Side-chain preferences of a minibinder against archaeal peptidyl-tRNA hydrolase

A cysteine, set in a helix among small and hydrophobic side chains, lies at the centre of the site considered here. It belongs to an archaeal peptidyl-tRNA hydrolase, the target of a 66-residue helical minibinder. However plausible they seem, all structures and binding effects described here are computed rather than measured.

Target sequence: MTQIDVTEVMKLVVVMRHDLGMSKGKIASQACHAAVACALDAEKNCPEAFAKWEACGRRVVILRADSLGELEDVLKRAPGKGVFASLMVDAGLTQVAPMTPTCVGLGPDTDMAIDEVTEGLRLF

Starting design: MTEAFRRALEELDNVAKKNKLAAIARDALLEYYKQAMAEEPDPKIQDRIEDDLAVMAKEIVKIYGQ

This is the structural model for those sequences.
């Protein structure tokens, strides 16, 4: 029997804009902020899901969005699938609007639920 | 792995043992690192990525390593 069939496999996903040309350090910073925001919410509001995610090794996956529109589509789909989403913005981009969306953190939640939100997206 | 990144990760590992949020941030950092290295075959660019990530690891340590 596979663990998938008996135990729900959990992950936390960060959908990161590739089109902004952010430095690697900034990408890492935004991913860390997204992961922490999602984890804090889950620990408070969904403690069983949080505990399962920790038991699965606190898996994090970073996926790519090629535009603001793709990022917004993910953010819009998440509530309908029951997946927690947190939008990260970066006020440090001086050539664009003061609060530029950079990524969306999703979950932690089951692979199945998150995959429905992130269908078609590739690894960052 | 560059020496700067290796040392920064050692410090971060120590903080993560004592602080859950640091552990979560570390896991996200390491996942990005793994993905970035798989994407980039050029060792010179890999070194630059590692230097950038060393800075982020040190920031995580400062935030959580009171």
């Amino acid at each position: 029997m596979t663990q998938i069939d008996v135990t729900e496999v959990m992950k936390l996903v960060v959908v990161m804009r590739h089109d902004l040309g952010m430095s690697k350090g900034k990408i890492a910073s935004q991913a860390c902020h997204a992961a922490v925001a999602c984890a804090l919410d889950a620990e408070k509001n969904c403690p069983e899901a949080f505990a399962k995610w920790e038991a699965c090794g606190r898996r994090v996956v970073i996926l790519r969005a090629d535009s603001l529109g793709e990022l917004e589509d993910v953010l819009k789909r998440a509530p309908g699938k029951g997946v927690f989403a947190s939008l990260m913005v970066d006020a440090g981009l001086t050539q664009v609007a003061p609060m530029t969306p950079t990524c969306v953190g999703l979950g932690p939640d089951t692979d199945m639920a998150i995959d429905e939100v992130t269908e078609g997206l590739r690894l960052f | 792995m560059t020496e700067a990144f290796r040392r920064a990760l050692e410090e971060l590992d120590n903080v993560a043992k004592k602080n859950k949020l640091a552990a979560i941030a570390r896991d996200a950092l390491l996942e990005y690192y793994k993905q970035a290295m798989a994407e980039e075959p050029d060792p010179k660019i890999q070194d630059r990525i590692e230097d950038d990530l060393a800075v982020m690891a040190k920031e995580i340590v400062k935030i959580y390593g009171q």

This cysteine, target C32, meets A25 and A28 of binder helix 2 and M56 of binder helix 3. Helix 2 runs across the site, from target E43 and F50 to target I62 and F124, while helix 3 lies over target K24, A28 and S29. Each mutant is made from, and compared with, the best design so far, called the working design.

1. The first mutant, L to I at position 29 with E to W at position 31, is far inferior by the score. In the working design, L29 of helix 2 grazes target A28 and C32, and E31 rests on target V60. The mutant has no reliable modelled placement. The bulky indole or the β-branched isoleucine could be responsible.

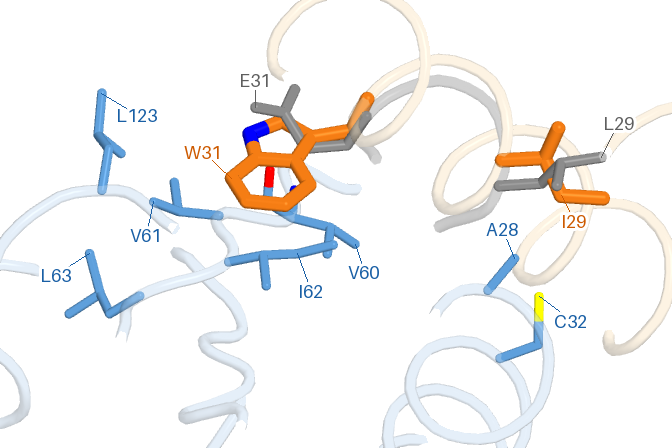
L to I at position 29 and E to W at position 31, overlaid on the earlier pose near target C32 and V60, with old side chains gray, new ones orange and target residues blue. Here and below, any dashes link polar atoms that lie close in one sampled model; the text goes by what most predictions agree on, which may be fewer bonds.

2. Combining Y to F at position 32 with I to L at position 60 leaves the score essentially unchanged, and the working design stands. Either ring at 32 lies against target K24, I27, A28, I62 and F124, so these contacts do not require the hydroxyl. On helix 3, L60 engages target C32 more fully than isoleucine does, and binder L21 gains contact with target V36, without net benefit.

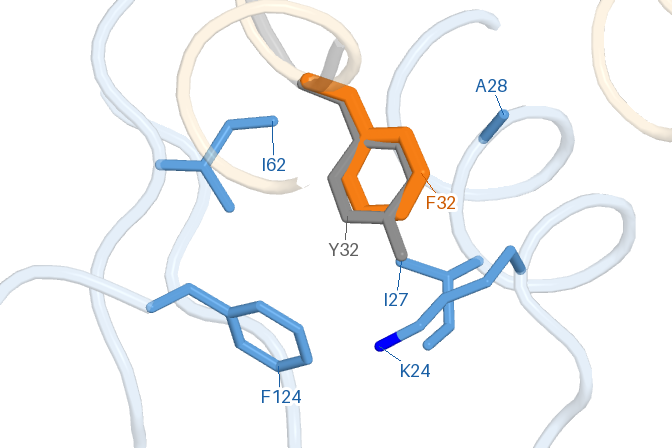
Y to F at position 32, among target K24, I27, A28, I62 and F124.

3. With L to Q at position 21 and I to V at position 60, the mutant is markedly inferior by the score. Binder L21 ordinarily covers target L40, while I60 skims target C32. No dependable complex is predicted. A polar amide may suit the hydrophobic patch poorly, although the shorter valine could also contribute.

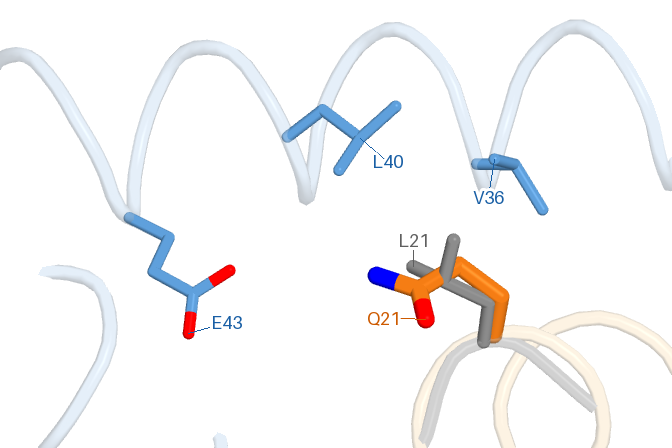
L to Q at position 21, overlaid on the earlier pose beside target V36, L40 and E43.

4. The single edit Q to R at position 35 proves far inferior by the score. Binder Q35, on helix 2, lies against target I62 and hydrogen-bonds to its backbone. Arginine gives up both interactions and meets target L123 instead, suggesting that glutamine's length and amide group match this strand.

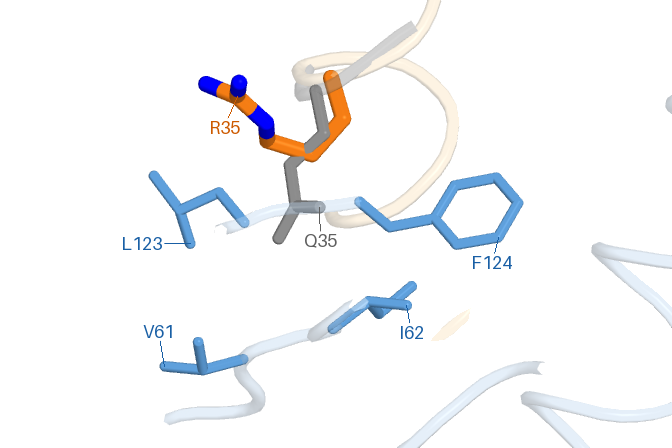
Q to R at position 35, with target V61, I62, L123 and F124.

5. Pairing I to L at position 24 with R to E at position 26 gives a greatly inferior score. On helix 2, I24 fills a pocket of target A35, V36, A39 and W53, and R26 sits near the like-charged target R58. Glutamate should relieve that repulsion, so leucine's different shape is the likelier cause, but the edits are not separated and the mutant's placement is uncertain.

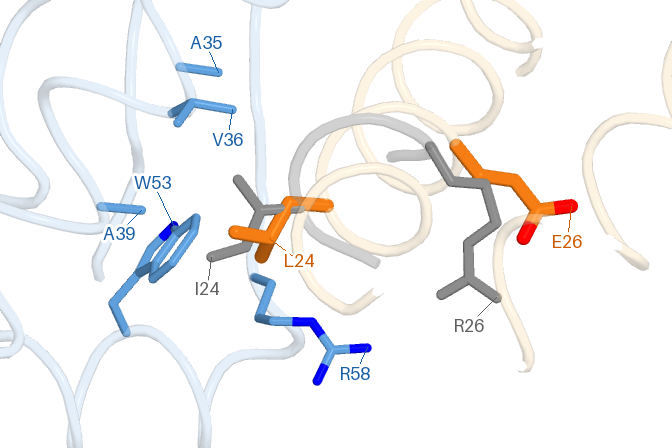
I to L at position 24 and R to E at position 26, near target V36, W53 and R58.

6. A mutant carrying L to F at position 21 and L to H at position 29 is far inferior by the score. The leucines contact target L40 and, lightly, target A28 and C32, respectively. Rigid rings may fit these surfaces less well, though no trustworthy model of the complex shows how.

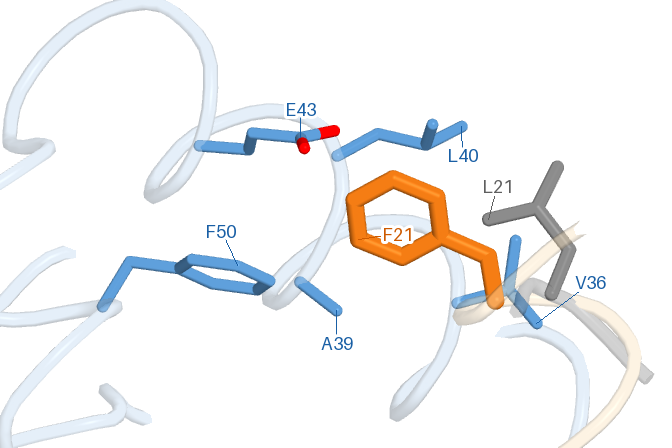
L to F at position 21, beside target V36, L40 and F50.

7. Changing A to I at position 25 makes the design markedly inferior by the score. The alanine methyl on helix 2 sits directly against target C32, and the mutant cannot be placed with confidence. The helices probably approach too closely here to admit a larger side chain.

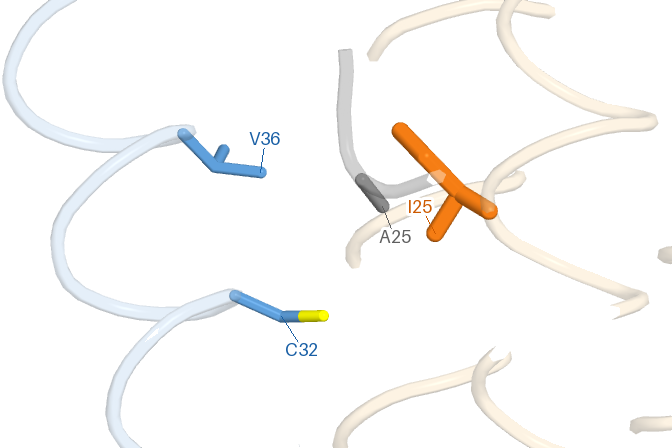
A to I at position 25, facing target C32 and V36.

8. On its own, I to L at position 60 is superior by the score and enters the working design. The contacts do not explain why: both residues only brush target C32 here, and binder A25 loosens its contact with that cysteine. Leucine's greater helix propensity may help. Comparison with mutant 2 suggests that phenylalanine at 32 offsets the gain.

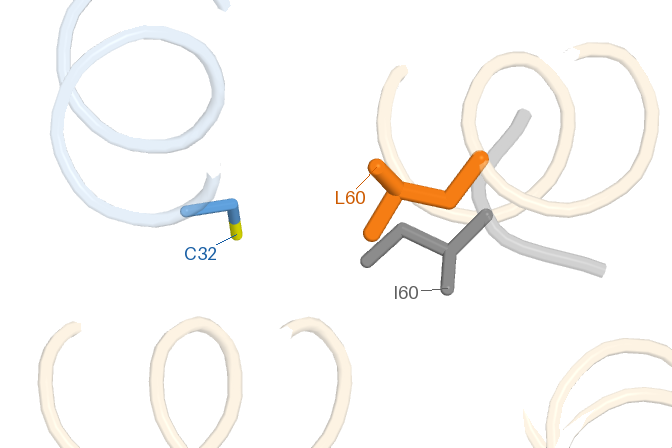
I to L at position 60, next to target C32.

9. The edit D to E at position 52 yields a superior score and is carried forward. Aspartate on helix 3 scarcely reaches target K24 and G25. Glutamate, one methylene longer, hydrogen-bonds to the backbone of both and rests against K24. These residues begin a target helix, where free backbone NH groups and the helix dipole generally suit a carboxylate.

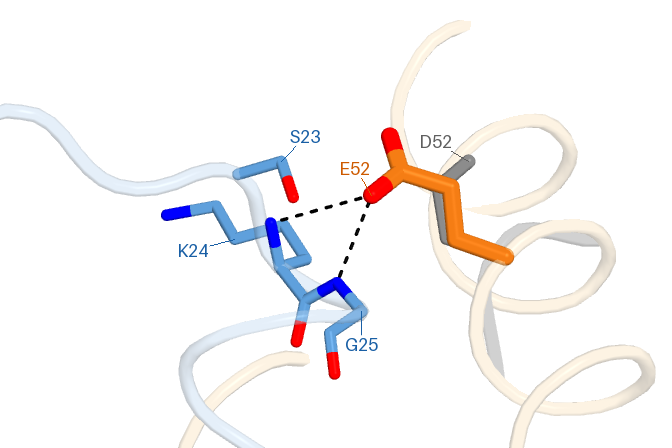
D to E at position 52, with target S23, K24 and G25.

10. Together, N to E at position 14 and M to V at position 56 are superior by the score, and both join the working design. Valine retains methionine's contacts with target A28 and S29 and adds target G25, perhaps because a compact side chain fits this shallow surface. Position 14, on helix 1, has no persistent target contact before or after, but may affect charge or stability, so neither edit takes sole credit.

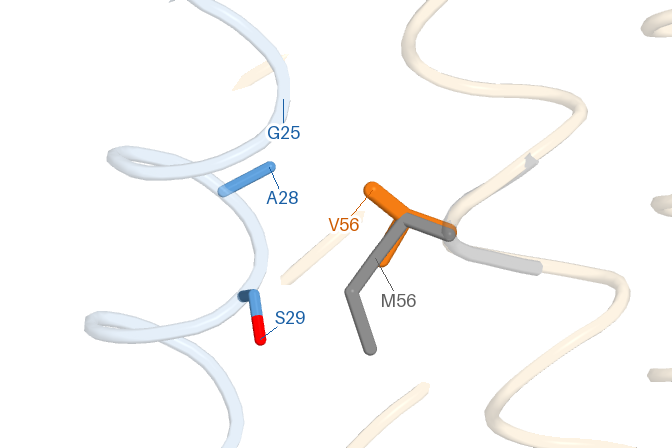
M to V at position 56, against target G25, A28 and S29.

11. The mutant with E to L at position 52 is far inferior by the score. Leucine cannot reproduce glutamate's hydrogen bonds to target K24 and G25, and no convincing bound arrangement emerges. Covering those backbone groups with hydrocarbon is probably costly.

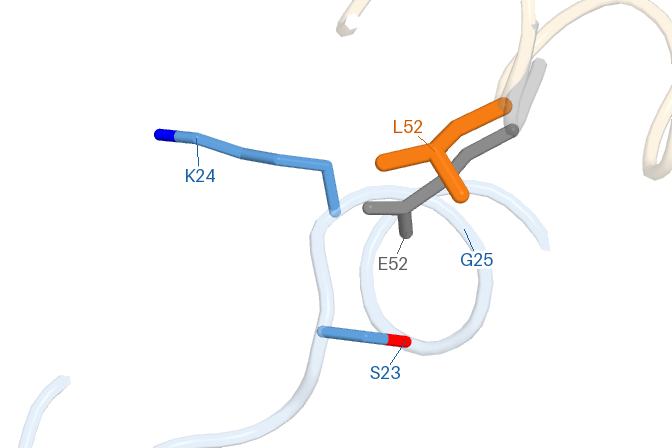
E to L at position 52, near target S23, K24 and G25.

12. A greatly inferior score follows from I to M at position 24 with E to F at position 52. One edit puts a flexible chain where isoleucine fills the pocket at target W53; the other removes the carboxylate bonded to target K24 and G25. The mutant's position on the target is unresolved, and either could be at fault.

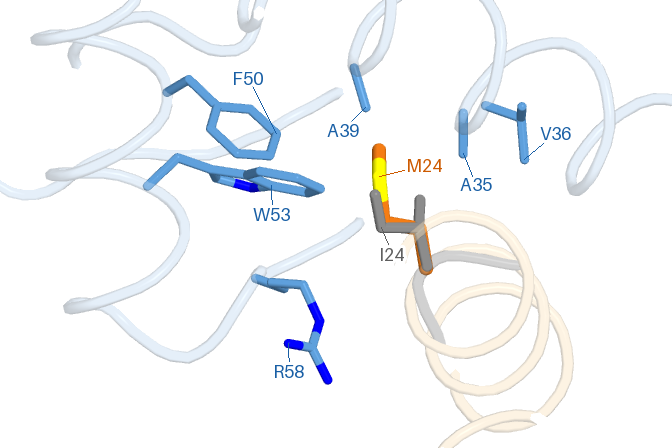
I to M at position 24, overlaid on the earlier pose among target A35, V36, A39 and W53.

13. Introducing I to N at position 24 and A to T at position 28 leaves the mutant far inferior by the score. Binder I24 occupies its hydrophobic pocket, and binder A28 fits against target C32 and V60. With no reliable mutant complex, a buried amide and crowding by threonine both remain possible causes.

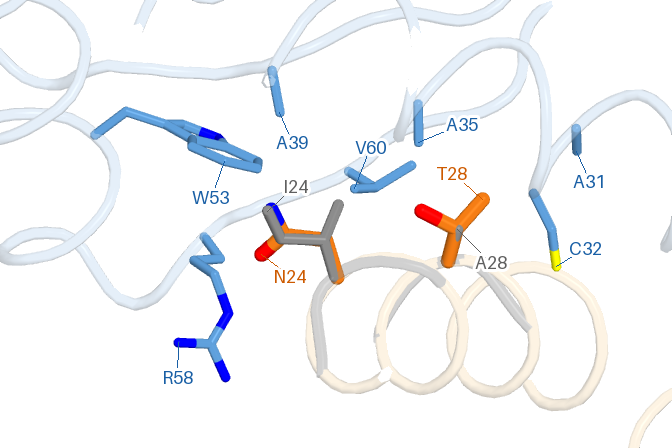
I to N at position 24 and A to T at position 28, overlaid on the earlier pose near target C32, W53 and V60.

14. The reversion E to D at position 52 is about level by the score, and the working design keeps glutamate. The hydrogen bonds to target K24 and G25 give way to marginal contact, while binder L29 settles against target C32. That contact may compensate, or the bonds may matter less than mutant 9 suggests.

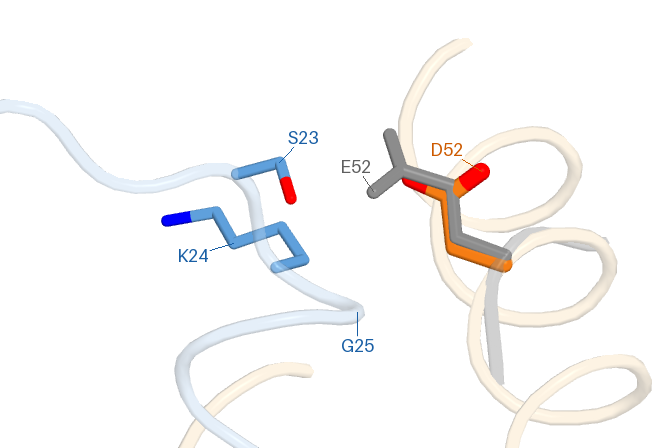
E to D at position 52, beside target S23, K24 and G25.

15. Taken alone, E to F at position 52 is markedly inferior by the score. The ring offers no substitute for the bonds to target K24 and G25, and the predicted placement is unreliable. Since aspartate is tolerated and leucine is not, acidic or polar character appears to matter most. This edit could also account for mutant 12, leaving methionine at 24 unjudged.

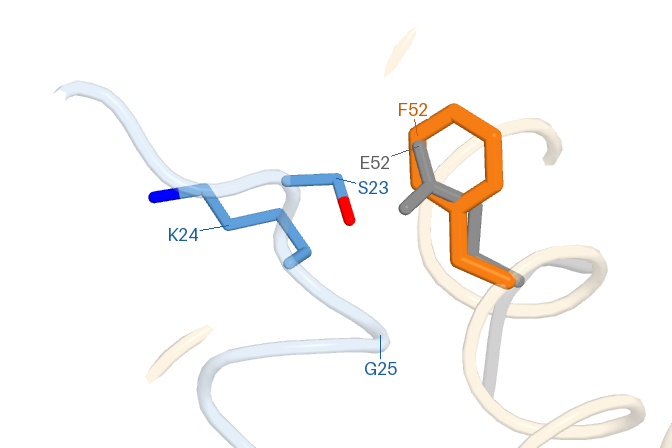
E to F at position 52, facing target S23, K24 and G25.

16. The combination of A to L at position 25 and Q to I at position 35 is far inferior by the score. Binder A25 now lightly touches target C32 and V36, and Q35 still bonds to the target I62 backbone. No credible complex results. Crowding and a lost hydrogen bond would agree with mutants 7 and 4, respectively.

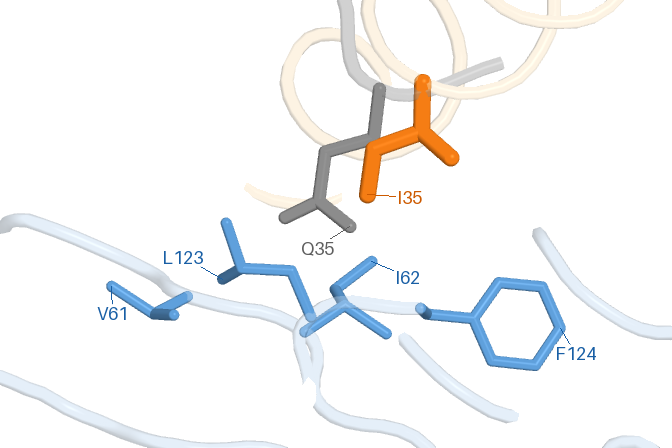
Q to I at position 35, with target V61, I62, L123 and F124.

17. With K to F at position 20 and A to F at position 25, the score is greatly inferior. Binder K20, on helix 2, forms a salt bridge with target E43 and lies along target F50. Phenylalanine cannot keep that charge pair, and a ring at 25 probably crowds target C32 and V36, but the model is too uncertain to distinguish the effects.

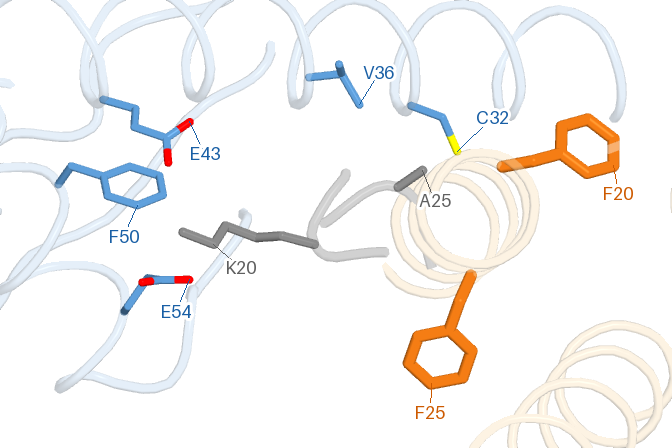
K to F at position 20 and A to F at position 25, overlaid on the earlier pose near target C32, V36, E43 and F50.

The best design of the series is mutant 10, which differs from the start by E14, E52, V56 and L60. It is far superior to the start by the score, and its interface is predicted with confidence.

Final design: MTEAFRRALEELDEVAKKNKLAAIARDALLEYYKQAMAEEPDPKIQDRIEDELAVVAKELVKIYGQ

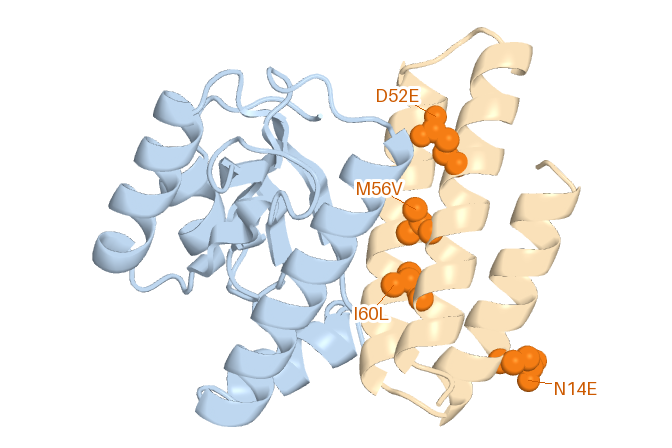
The whole final complex, with the target pale blue, the binder pale orange and side chains that differ from the start as orange spheres.

Against this target, the predictions favor a closely fitted hydrophobic helix face flanked by polar contacts. On binder helix 2, L21 covers target V36 and L40, I24 fills the pocket at target W53, alanines at 25 and 28 leave room for target C32, and Y32 lies among target I27, I62 and F124. Binder Q35 bonds to the target I62 backbone, while binder K20 and D27 pair with target E43 and R58. On helix 3, the favored residues are an acid at 52 facing target K24 and G25, leucine at 60 beside target C32, and valine at 56, the last assessed only together with E14.

The predictions most clearly disfavor bulk at binder position 25, arginine at 35 and hydrophobic residues at 52. Replacements at 20, 21, 24, 28, 29 and 31 also fare poorly, but only in paired edits, so the case for keeping each of those residues is less direct.